The target is flavodoxin from Streptomyces, and the sequence shown may be one domain of it. The binder is a 66-residue minibinder.

Target sequence: MTGKTGKVLVTYGTTNGSTAQIAEAIAEVLRKDGLTVEALPARSVTSVSPYDAVVVGGGLYAGRWHKDARRFVRRHHRGLAERPLWLFSSGPLDASAAERDIPPVPGVRKAMTELDANEHVTFGGCLEEVRRDGWPG

Starting binder: MSVRERVRERLEELRRRFRAYLRAAIEDGDGESLEEAFRLAFRIIAFRLALRSGRSEEEFERLLRE

Co-folded model of the target and the binder:
Amino acid sequence: MTGKTGKVLVTYGTTNGSTAQIAEAIAEVLRKDGLTVEALPARSVTSVSPYDAVVVGGGLYAGRWHKDARRFVRRHHRGLAERPLWLFSSGPLDASAAERDIPPVPGVRKAMTELDANEHVTFGGCLEEVRRDGWPG
Amino acid sequence: MSVRERVRERLEELRRRFRAYLRAAIEDGDGESLEEAFRLAFRIIAFRLALRSGRSEEEFERLLRE
Repeated sequence: MTGKTGKVLVTYGTTNGSTAQIAEAIAEVLRKDGLTVEALPARSVTSVSPYDAVVVGGGLYAGRWHKDARRFVRRHHRGLAERPLWLFSSGPLDASAAERDIPPVPGVRKAMTELDANEHVTFGGCLEEVRRDGWPG
Repeated sequence: MSVRERVRERLEELRRRFRAYLRAAIEDGDGESLEEAFRLAFRIIAFRLALRSGRSEEEFERLLRE
């Protein structure tokens, strides 16, 4: 059902790949029912204008989003403010039991407010243990 | 029924709800349905992470309460 519905960007900043795996999993879920979804590294995205909605994720490093996610939000600030936006964070957290309850770090919270983001979710850092089994269970 | 089996059943329910809200968003242009569809997508990912990890029964029970 490609091309009939909106186009979604799922973009991410990561050093070690776990955030990319989460981004690909989000994209897979969205694609199953007909959205056109691109999952791309944030540094490779030159424009958000082709997309009707955007998901931005970043690995957490020393309490901050990965630099590529922070840079992406800064570079595309105006375009992101004009689109429905969702944010996520991923990190080596000891919060495996309460992932949805982890608040965004201050820089991400500021971005949510400035961009009127719909939601932020933090995912725990155990994704590497599960990737060998694949996502589409 | 084991707690892991209950999580799998809840995961299937989440998928059905996701599809319903996504369809409504597409067919009716309903922004509230689109927001709910994305929220459900994130929850589906959280359930899949839990199933692939060595979570305790207590952790699964907490997940099921939502």

None of these binders has been made or tested in a lab; the structures and the binding effects are all computer predictions.

## Step 1: p.Leu34Gln + p.Glu35Lys

Think of p.Leu34Gln + p.Glu35Lys as a severe downgrade to predicted binding. The parent, here the starting design, stays as it is. Both positions are on the binder's helix 2. In the parent, Leu34 rests against the target's Trp86, while Glu35 touches Trp86 and Asn118. The model can't place the altered binder with confidence, so the new contacts are unknown. One likely factor is that glutamine gives the broad, greasy face of Trp86 a more polar partner than leucine does. The lysine also reverses a charge, and the pair can't tell us which change costs more.

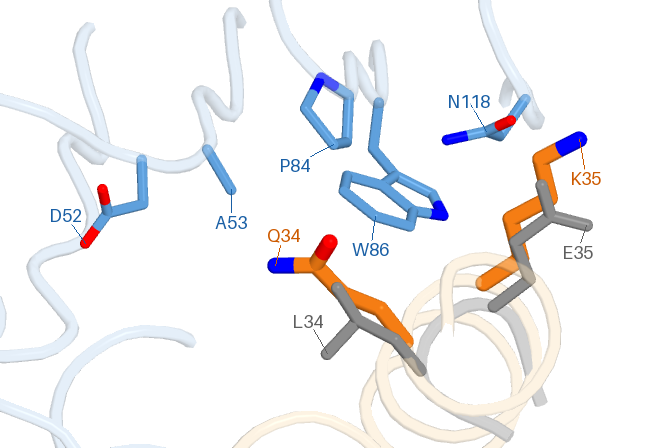
Close-up of p.Leu34Gln + p.Glu35Lys near the target's Trp86 and Asn118, with the old side chains in gray, the new ones in orange and the target's residues in blue. In every panel, a dashed line is a polar contact in that particular model; the text goes by what most predictions agree on, which may be fewer bonds.

## Step 2: p.Phe42Asn + p.Ile44Thr

It seems that p.Phe42Asn + p.Ile44Thr, when placed in the parent, is strongly unfavorable to predicted binding, so neither mutation is kept. Phe42, in the middle of helix 2, sits among the target's Ile26, Val55, Trp86 and Val121. Ile44, also on helix 2, touches the target's Val29. Once again the model settles on no reliable placement for the variant. Both mutations swap an oily side chain for a smaller, more polar one, which probably suits these hydrophobic neighbors poorly. How the loss divides between the two positions stays open.

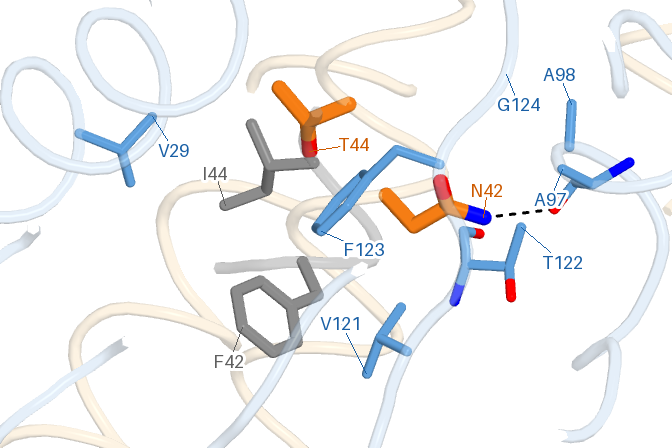
Close-up of p.Phe42Asn + p.Ile44Thr, with the target's Val29, Val121 and Phe123 among the residues drawn.

## Step 3: p.Phe18His

For the p.Phe18His variant, the predicted binding affinity improves by a large margin, and the mutation becomes part of the parent. Position 18 is on helix 1. The phenylalanine there lies against the target's Val29, Leu30 and Asp33; the histidine keeps only the contact with Val29. Elsewhere, the binder's Leu22 picks up the target's Leu30, and Leu49 picks up Cys126. A shorter contact list at the mutated position can evidently go with a better prediction. Histidine is more polar than phenylalanine, and that may suit a site with the acidic Asp33 close by.

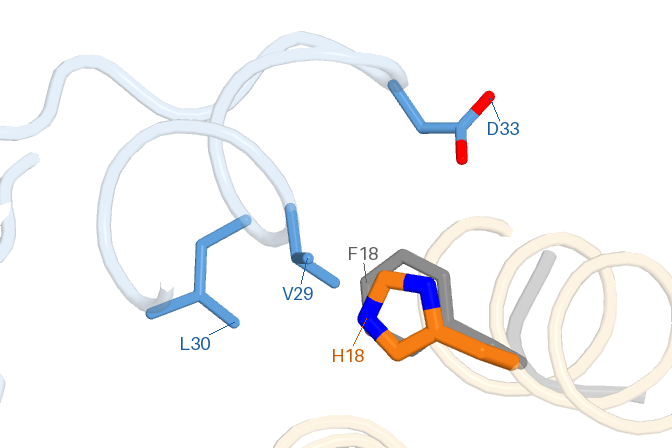
Close-up of p.Phe18His beside the target's Val29, Leu30 and Asp33.

## Step 4: p.Phe42Leu

Due to p.Phe42Leu, the interaction is badly undermined in the prediction, and the parent keeps its phenylalanine. This step changes position 42 alone. In the parent, Phe42 touches the target's Ile26, Val55, Trp86, Val121 and Phe123. Leucine is just as oily, yet the model finds no dependable pose for the variant. Leucine is smaller and has no aromatic ring, so it probably fills this pocket less well. Hydrophobic character by itself doesn't seem to be enough here.

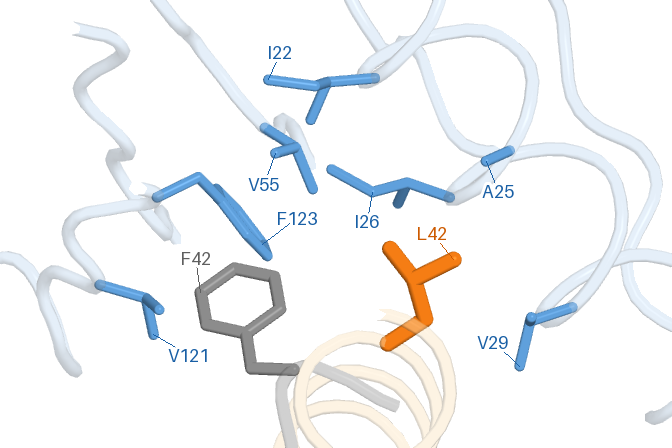
Close-up of p.Phe42Leu, with the target's Ile26, Val55, Val121 and Phe123 among the residues drawn.

## Step 5: p.Arg23Tyr + p.Phe38Lys + p.Phe42Leu

Introducing p.Arg23Tyr + p.Phe38Lys + p.Phe42Leu into the parent greatly decreases its predicted affinity for the target, and all three mutations are dropped. On helix 1, Arg23 forms a salt bridge with the target's Asp33, which an uncharged tyrosine can't replace. On helix 2, Phe38 nestles among the target's Val8, Leu30, Val55 and Trp86, a poor setting for lysine's charge. Phe42 loses its ring as in the previous step. With no confident pose to inspect, the damage can't be shared out among the three.

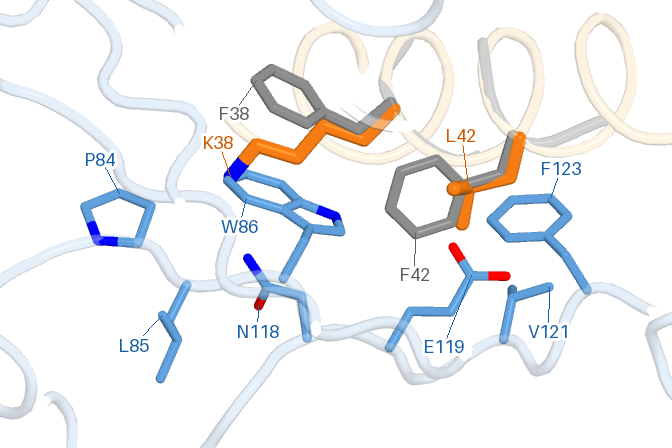
Close-up of p.Phe38Lys + p.Phe42Leu, laid onto the earlier design's pose, with the target's Trp86, Val121 and Phe123 among the residues drawn.

## Step 6: p.Arg48Trp + p.Leu49Ile + p.Arg55Ser

Think of p.Arg48Trp + p.Leu49Ile + p.Arg55Ser as a major downgrade to predicted binding; the parent is unchanged. This time the new contacts are visible. Arg48, on helix 2, gives up a salt bridge with the target's Glu28, and the tryptophan turns to the target's Trp135 and Pro136, with a hydrogen bond to the backbone of Gly134. Its neighbor at 49 exchanges Cys126 for Ile22 while holding on to Phe123 and Leu127. In a loop, Arg55 loses its side-chain hydrogen bond to the backbone of the target's Ala97, and the serine makes no lasting contact. The loss of two positive charges, one of them paired with an acid, may explain part of the drop.

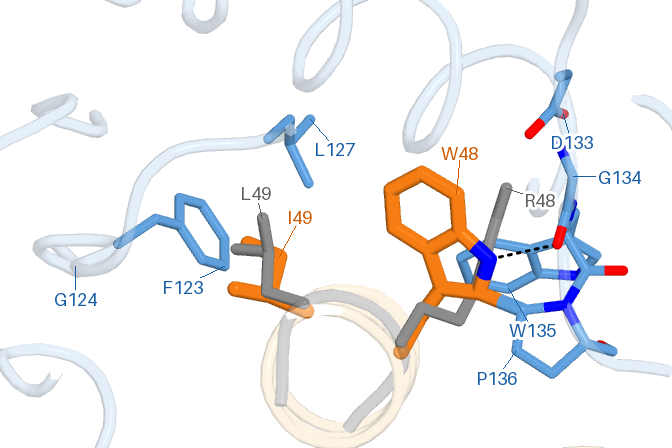
Close-up of p.Arg48Trp + p.Leu49Ile, with the target's Phe123, Leu127, Gly134, Trp135 and Pro136 among the residues drawn.

## Step 7: p.Phe38Thr

It seems that p.Phe38Thr, when placed in the parent, is strongly unfavorable to predicted binding, and it isn't carried forward. Here position 38 is tested by itself. Phe38 contacts the target's Val8, Leu30, Val55 and Trp86, all hydrophobic. Threonine is much smaller and brings a hydroxyl group, so it likely leaves space unfilled and puts a polar group among oily neighbors. The model offers no trustworthy pose that would show where the threonine ends up.

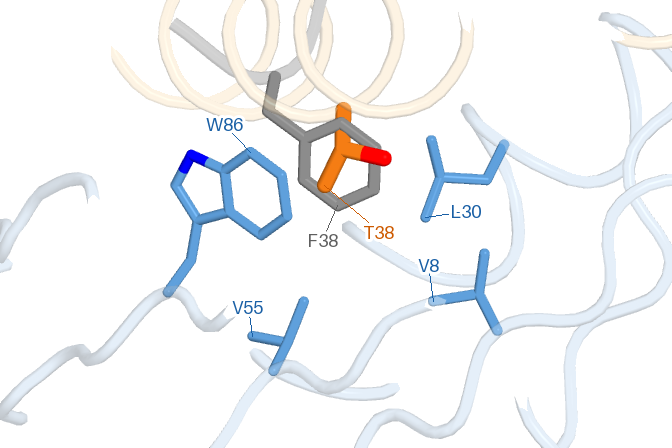
Close-up of p.Phe38Thr beside the target's Val8, Leu30, Val55 and Trp86.

## Step 8: p.Phe42Leu + p.Ser53Ala

For the p.Phe42Leu + p.Ser53Ala variant, the predicted binding affinity declines sharply, and the parent remains in place. Ser53, toward the end of helix 2, has no steady contact with the target to lose. Phe42 has five, with Ile26, Val55, Trp86, Val121 and Phe123. The variant lacks a confident pose, but p.Phe42Leu was similarly harmful when tried alone, so the result is in line with the missing ring at 42. What the serine-to-alanine change adds or subtracts can't be read from this pair.

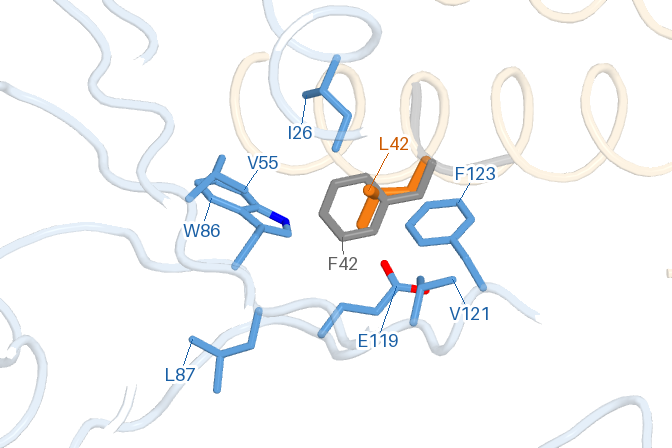
Close-up of p.Phe42Leu, with the target's Ile26, Val55, Trp86, Val121 and Phe123 among the residues drawn.

## Step 9: p.Glu35Asp + p.Arg48Tyr + p.Glu59Gln

Due to p.Glu35Asp + p.Arg48Tyr + p.Glu59Gln, the interaction is heavily undermined in the prediction, and none of the three is kept. Glu35 touches the target's Trp86 and Asn118; aspartate preserves the charge on a shorter side chain. Arg48 pairs with the target's Glu28, and tyrosine has no positive charge to continue that pairing. Glu59, on helix 3, makes only slight contact with the target's Ser96. The lost charge pair is a plausible contributor, but the pose is unreliable and the three effects are tangled together.

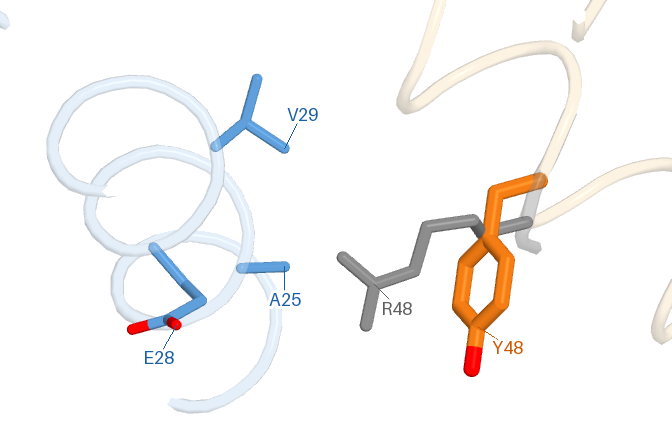
Close-up of p.Arg48Tyr beside the target's Ala25, Glu28 and Val29.

## Step 10: p.Arg48Met

Introducing p.Arg48Met into the parent decreases its predicted affinity for the target, clearly though less drastically than many of the changes so far. The arginine stays. With position 48 changed alone, the trade is easy to see: the salt bridge with the target's Glu28 goes, and methionine rests against Trp135 instead. The binder's Leu49 also loses its contact with Cys126. Methionine is long and flexible but uncharged, so the new hydrophobic contact probably doesn't repay the lost attraction to Glu28.

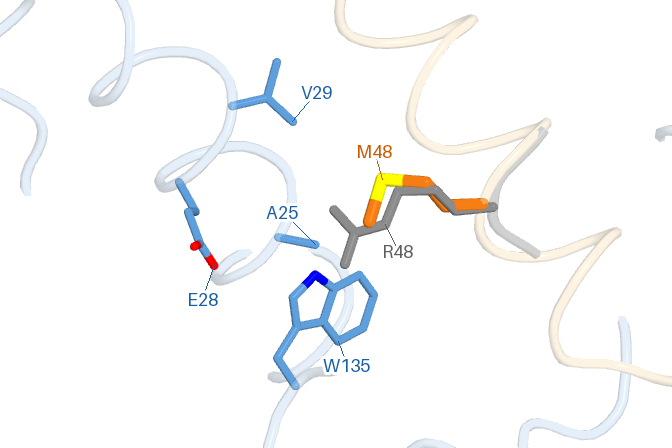
Close-up of p.Arg48Met beside the target's Ala25, Glu28, Val29 and Trp135.

## Step 11: p.Ile45Ala + p.Glu59Asp

Think of p.Ile45Ala + p.Glu59Asp as an upgrade to predicted binding, and both mutations join the parent. On helix 2, Ile45 touches the target's Ala25, Ile26 and Phe123; the smaller alanine keeps the first two. Asp59 has no steady contact, where Glu59 had only a faint one. The whole binder also shifts. His18 gains a hydrogen bond to the target's Asp33, Leu34 reaches Pro84 and Ala41 reaches Leu30, while Leu22 loses Leu30 and Leu49 loses Cys126. Trimming position 45 may let the helix settle differently, but the two mutations aren't separated.

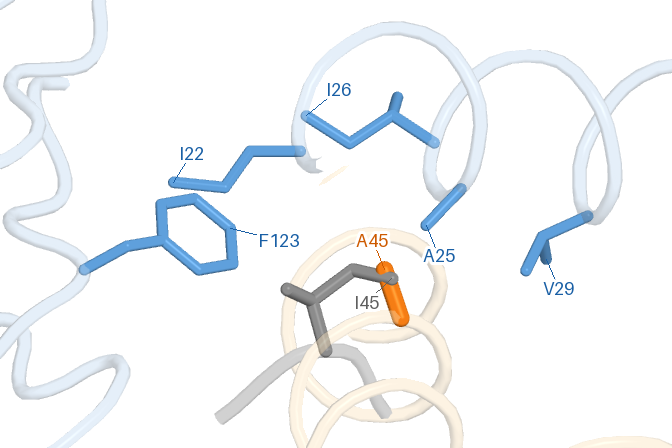
Close-up of p.Ile45Ala, with the target's Ala25, Ile26 and Phe123 among the residues drawn.

## Step 12: p.Phe42Leu + p.Arg52Ala

It seems that p.Phe42Leu + p.Arg52Ala, when placed in the parent, is strongly unfavorable to predicted binding, and the parent is left alone. The model does place this variant. Leu42 still touches the target's Ile26, Trp86, Val121 and Phe123, but no longer Val55. Arg52, on helix 2, had only light contact with Gln21 and Glu28, and alanine has none that lasts. Ala45 gains Phe123, while Leu34 loses Pro84. Leucine's smaller bulk at 42 fits the pattern of earlier steps, though the arginine's share is unknown.

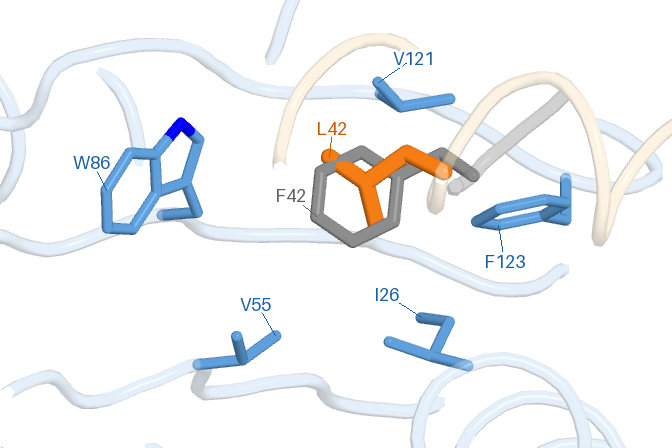
Close-up of p.Phe42Leu beside the target's Ile26, Val55, Trp86, Val121 and Phe123.

## Step 13: p.Phe38Thr + p.Phe42Leu + p.Glu58Pro

For the p.Phe38Thr + p.Phe42Leu + p.Glu58Pro variant, the predicted binding affinity falls steeply, and nothing is carried forward. Two aromatic side chains go at once: Phe38, set against the target's Val8, Leu30, Val55 and Trp86, and Phe42, set against Ile26, Val55, Trp86, Val121 and Phe123. Each of those swaps was costly when made alone. Glu58, on helix 3, touches nothing steadily, but proline tends to disrupt helices and could do harm of its own. No confident pose emerges.

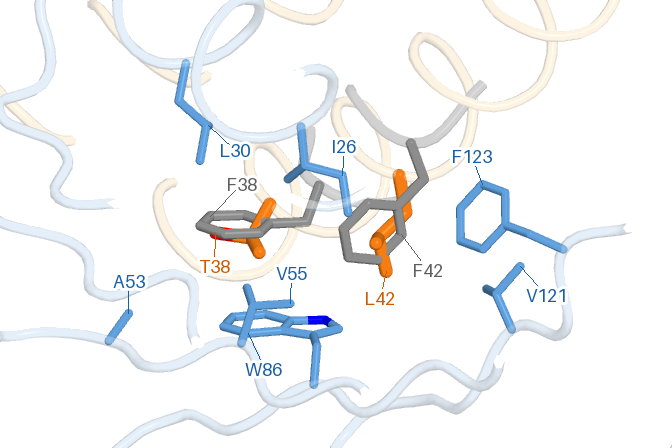
Close-up of p.Phe38Thr + p.Phe42Leu, with the target's Leu30, Val55, Trp86, Val121 and Phe123 among the residues drawn.

## Step 14: p.Leu34Arg + p.Ala45Leu + p.Leu63Val

Due to p.Leu34Arg + p.Ala45Leu + p.Leu63Val, the interaction is severely undermined in the prediction, so the parent holds. Leu34 lies against the target's Pro84 and Trp86, where arginine would bring a charge to a largely nonpolar spot. Ala45 sits on Ala25 and Ile26, and leucine restores bulk at a position that was recently trimmed. Leu63, on helix 3, has no steady contact with the target. The new pose can't be trusted, and the contacts don't reveal which mutation matters most.

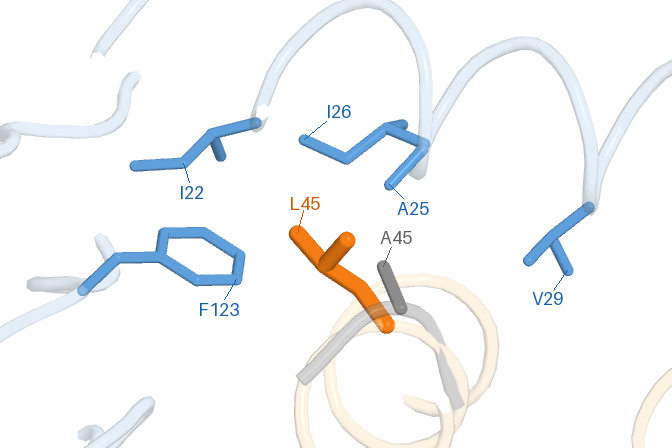
Close-up of p.Ala45Leu, laid onto the earlier design's pose, with the target's Ala25, Ile26 and Phe123 among the residues drawn.

## Step 15: p.Phe38Tyr

Introducing p.Phe38Tyr into the parent greatly decreases its predicted affinity for the target, and phenylalanine stays at 38. This is a small change on paper, since tyrosine keeps the aromatic ring and adds one hydroxyl group. Around Phe38 are the target's Val8, Leu30, Val55 and Trp86. The added polar group is probably unwelcome there, as the polar threonine and lysine may have been before it. Without a confident pose, the exact fault stays hidden.

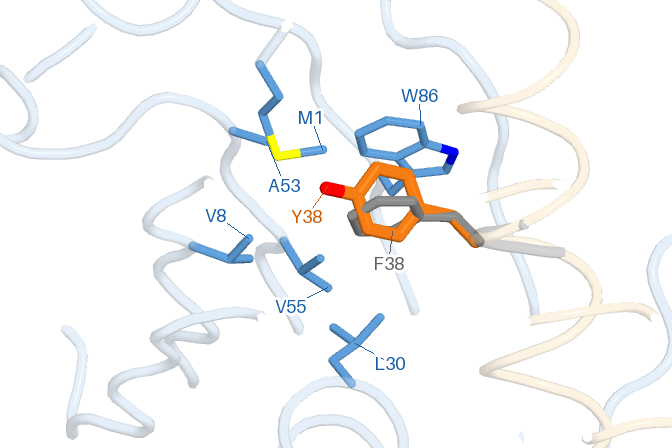
Close-up of p.Phe38Tyr, laid onto the earlier design's pose, with the target's Val8, Leu30, Val55 and Trp86 among the residues drawn.

## Step 16: p.Leu49Phe

Think of p.Leu49Phe as a large downgrade to predicted binding; leucine is retained. In the current parent, Leu49, on helix 2, touches the target's Ile22 and Ala25. Phenylalanine keeps Ile22, loses Ala25 and meets Gln21 instead. Its ring is bulkier than leucine's side chain, and the site may be particular about shape. The change in contacts is modest, however, and doesn't fully account for so big a drop.

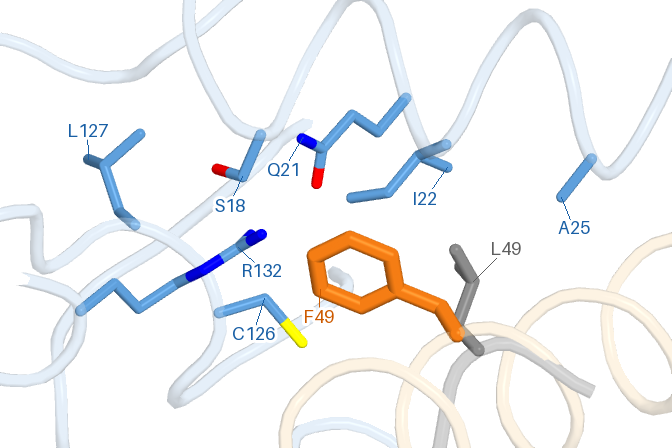
Close-up of p.Leu49Phe, with the target's Gln21, Ile22 and Ala25 among the residues drawn.

## Step 17: p.Leu22Ala + p.Ala46Gln + p.Ser53Ala

It seems that p.Leu22Ala + p.Ala46Gln + p.Ser53Ala, when placed in the parent, is favorable to predicted binding, and all three mutations are kept. On helix 1, Leu22 gives up its contact with the target's Leu35, and alanine only grazes Asp33. On helix 2, Gln46 stays against Phe123, as Ala46 did, and Ala53 lightly meets Cys126. The pose shifts again: the binder's Ile26 gains Gly34, Leu34 gains Thr5 and Ala45 gains Phe123. The smaller side chain at 22 may allow a closer fit, but the three mutations can't be credited separately.

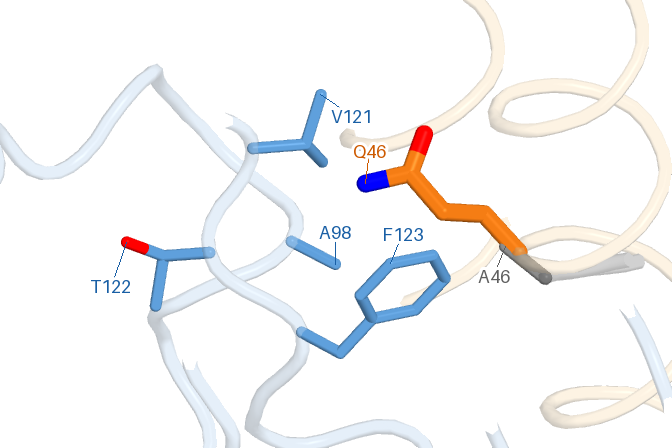
Close-up of p.Ala46Gln, with the target's Val121, Thr122 and Phe123 among the residues drawn.

## Step 18: p.Arg19Ala + p.Phe42Leu + p.Arg55Gln

For the p.Arg19Ala + p.Phe42Leu + p.Arg55Gln variant, the predicted binding affinity drops sharply, and the parent stands. Arg19, on helix 1, loses its salt bridge with the target's Asp33. Leu42 keeps Ile26, Trp86 and Val121 but misses Val55 and Phe123. Gln55 no longer makes the arginine's side-chain hydrogen bonds to the backbone of Ala95 and Gly125. Arg48 regains its salt bridge with Glu28, yet Ile26 and Leu34 lose Gly34 and Thr5. Less aromatic bulk and less positive charge both probably hurt, in unknown proportions.

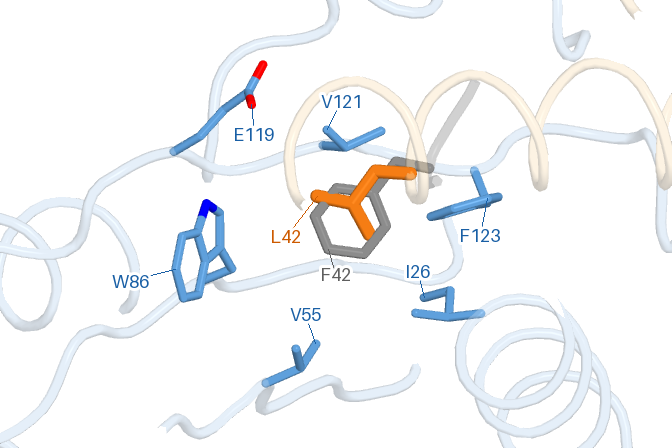
Close-up of p.Phe42Leu, with the target's Ile26, Val55, Trp86, Val121 and Phe123 among the residues drawn.

## What this target wants from a binder

The best design overall is the parent from step 17, which carries p.Phe18His, p.Leu22Ala, p.Ile45Ala, p.Ala46Gln, p.Ser53Ala and p.Glu59Asp. It is predicted to bind far better than the starting design.

Final binder: MSVRERVRERLEELRRRHRAYARAAIEDGDGESLEEAFRLAFRIAQFRLALRAGRSEEDFERLLRE

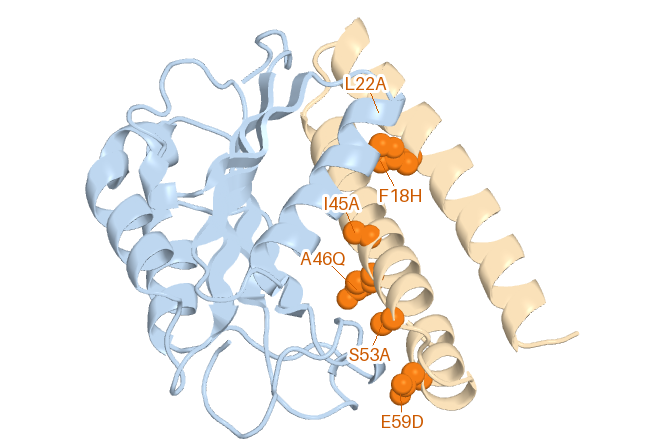
The whole final complex, with the target in pale blue, the binder in pale orange and the side chains that differ from the start as orange spheres.

The predictions favor a hydrophobic center on helix 2, built around two phenylalanines. Phe42 fills a pocket formed by the target's Ile26, Val55, Trp86, Val121 and Phe123, and even leucine is a costly substitute. Phe38 faces Val8, Leu30, Val55 and Trp86, where every replacement tried brought in a polar group and did badly, tyrosine included.

Around that center, shape matters. Leucine is favored at 49: phenylalanine fails there alone, and isoleucine fails in company. Leucine also looks right at 34, beside Pro84 and Trp86, though its polar replacements were only tested with other changes. Alanine at 45 and 22 appears in improved designs, which hints that less bulk helps, but neither was isolated.

At the edge, the target's acidic Asp33 favors polar or positively charged partners. His18 is the clearest gain, and Arg15 and Arg19 both form salt bridges with Asp33 in the final model. Arg48 is better kept than swapped for methionine, although its pairing with Glu28 isn't among the final design's listed contacts. Arg55 reaches the backbone of Ala95 and Gly125, and both of its shorter, uncharged replacements came in losing combinations.

The things to avoid, then, are polar groups at 38, a smaller side chain at 42, and giving up positive charge near Glu28 and Asp33 for a little extra hydrophobic contact.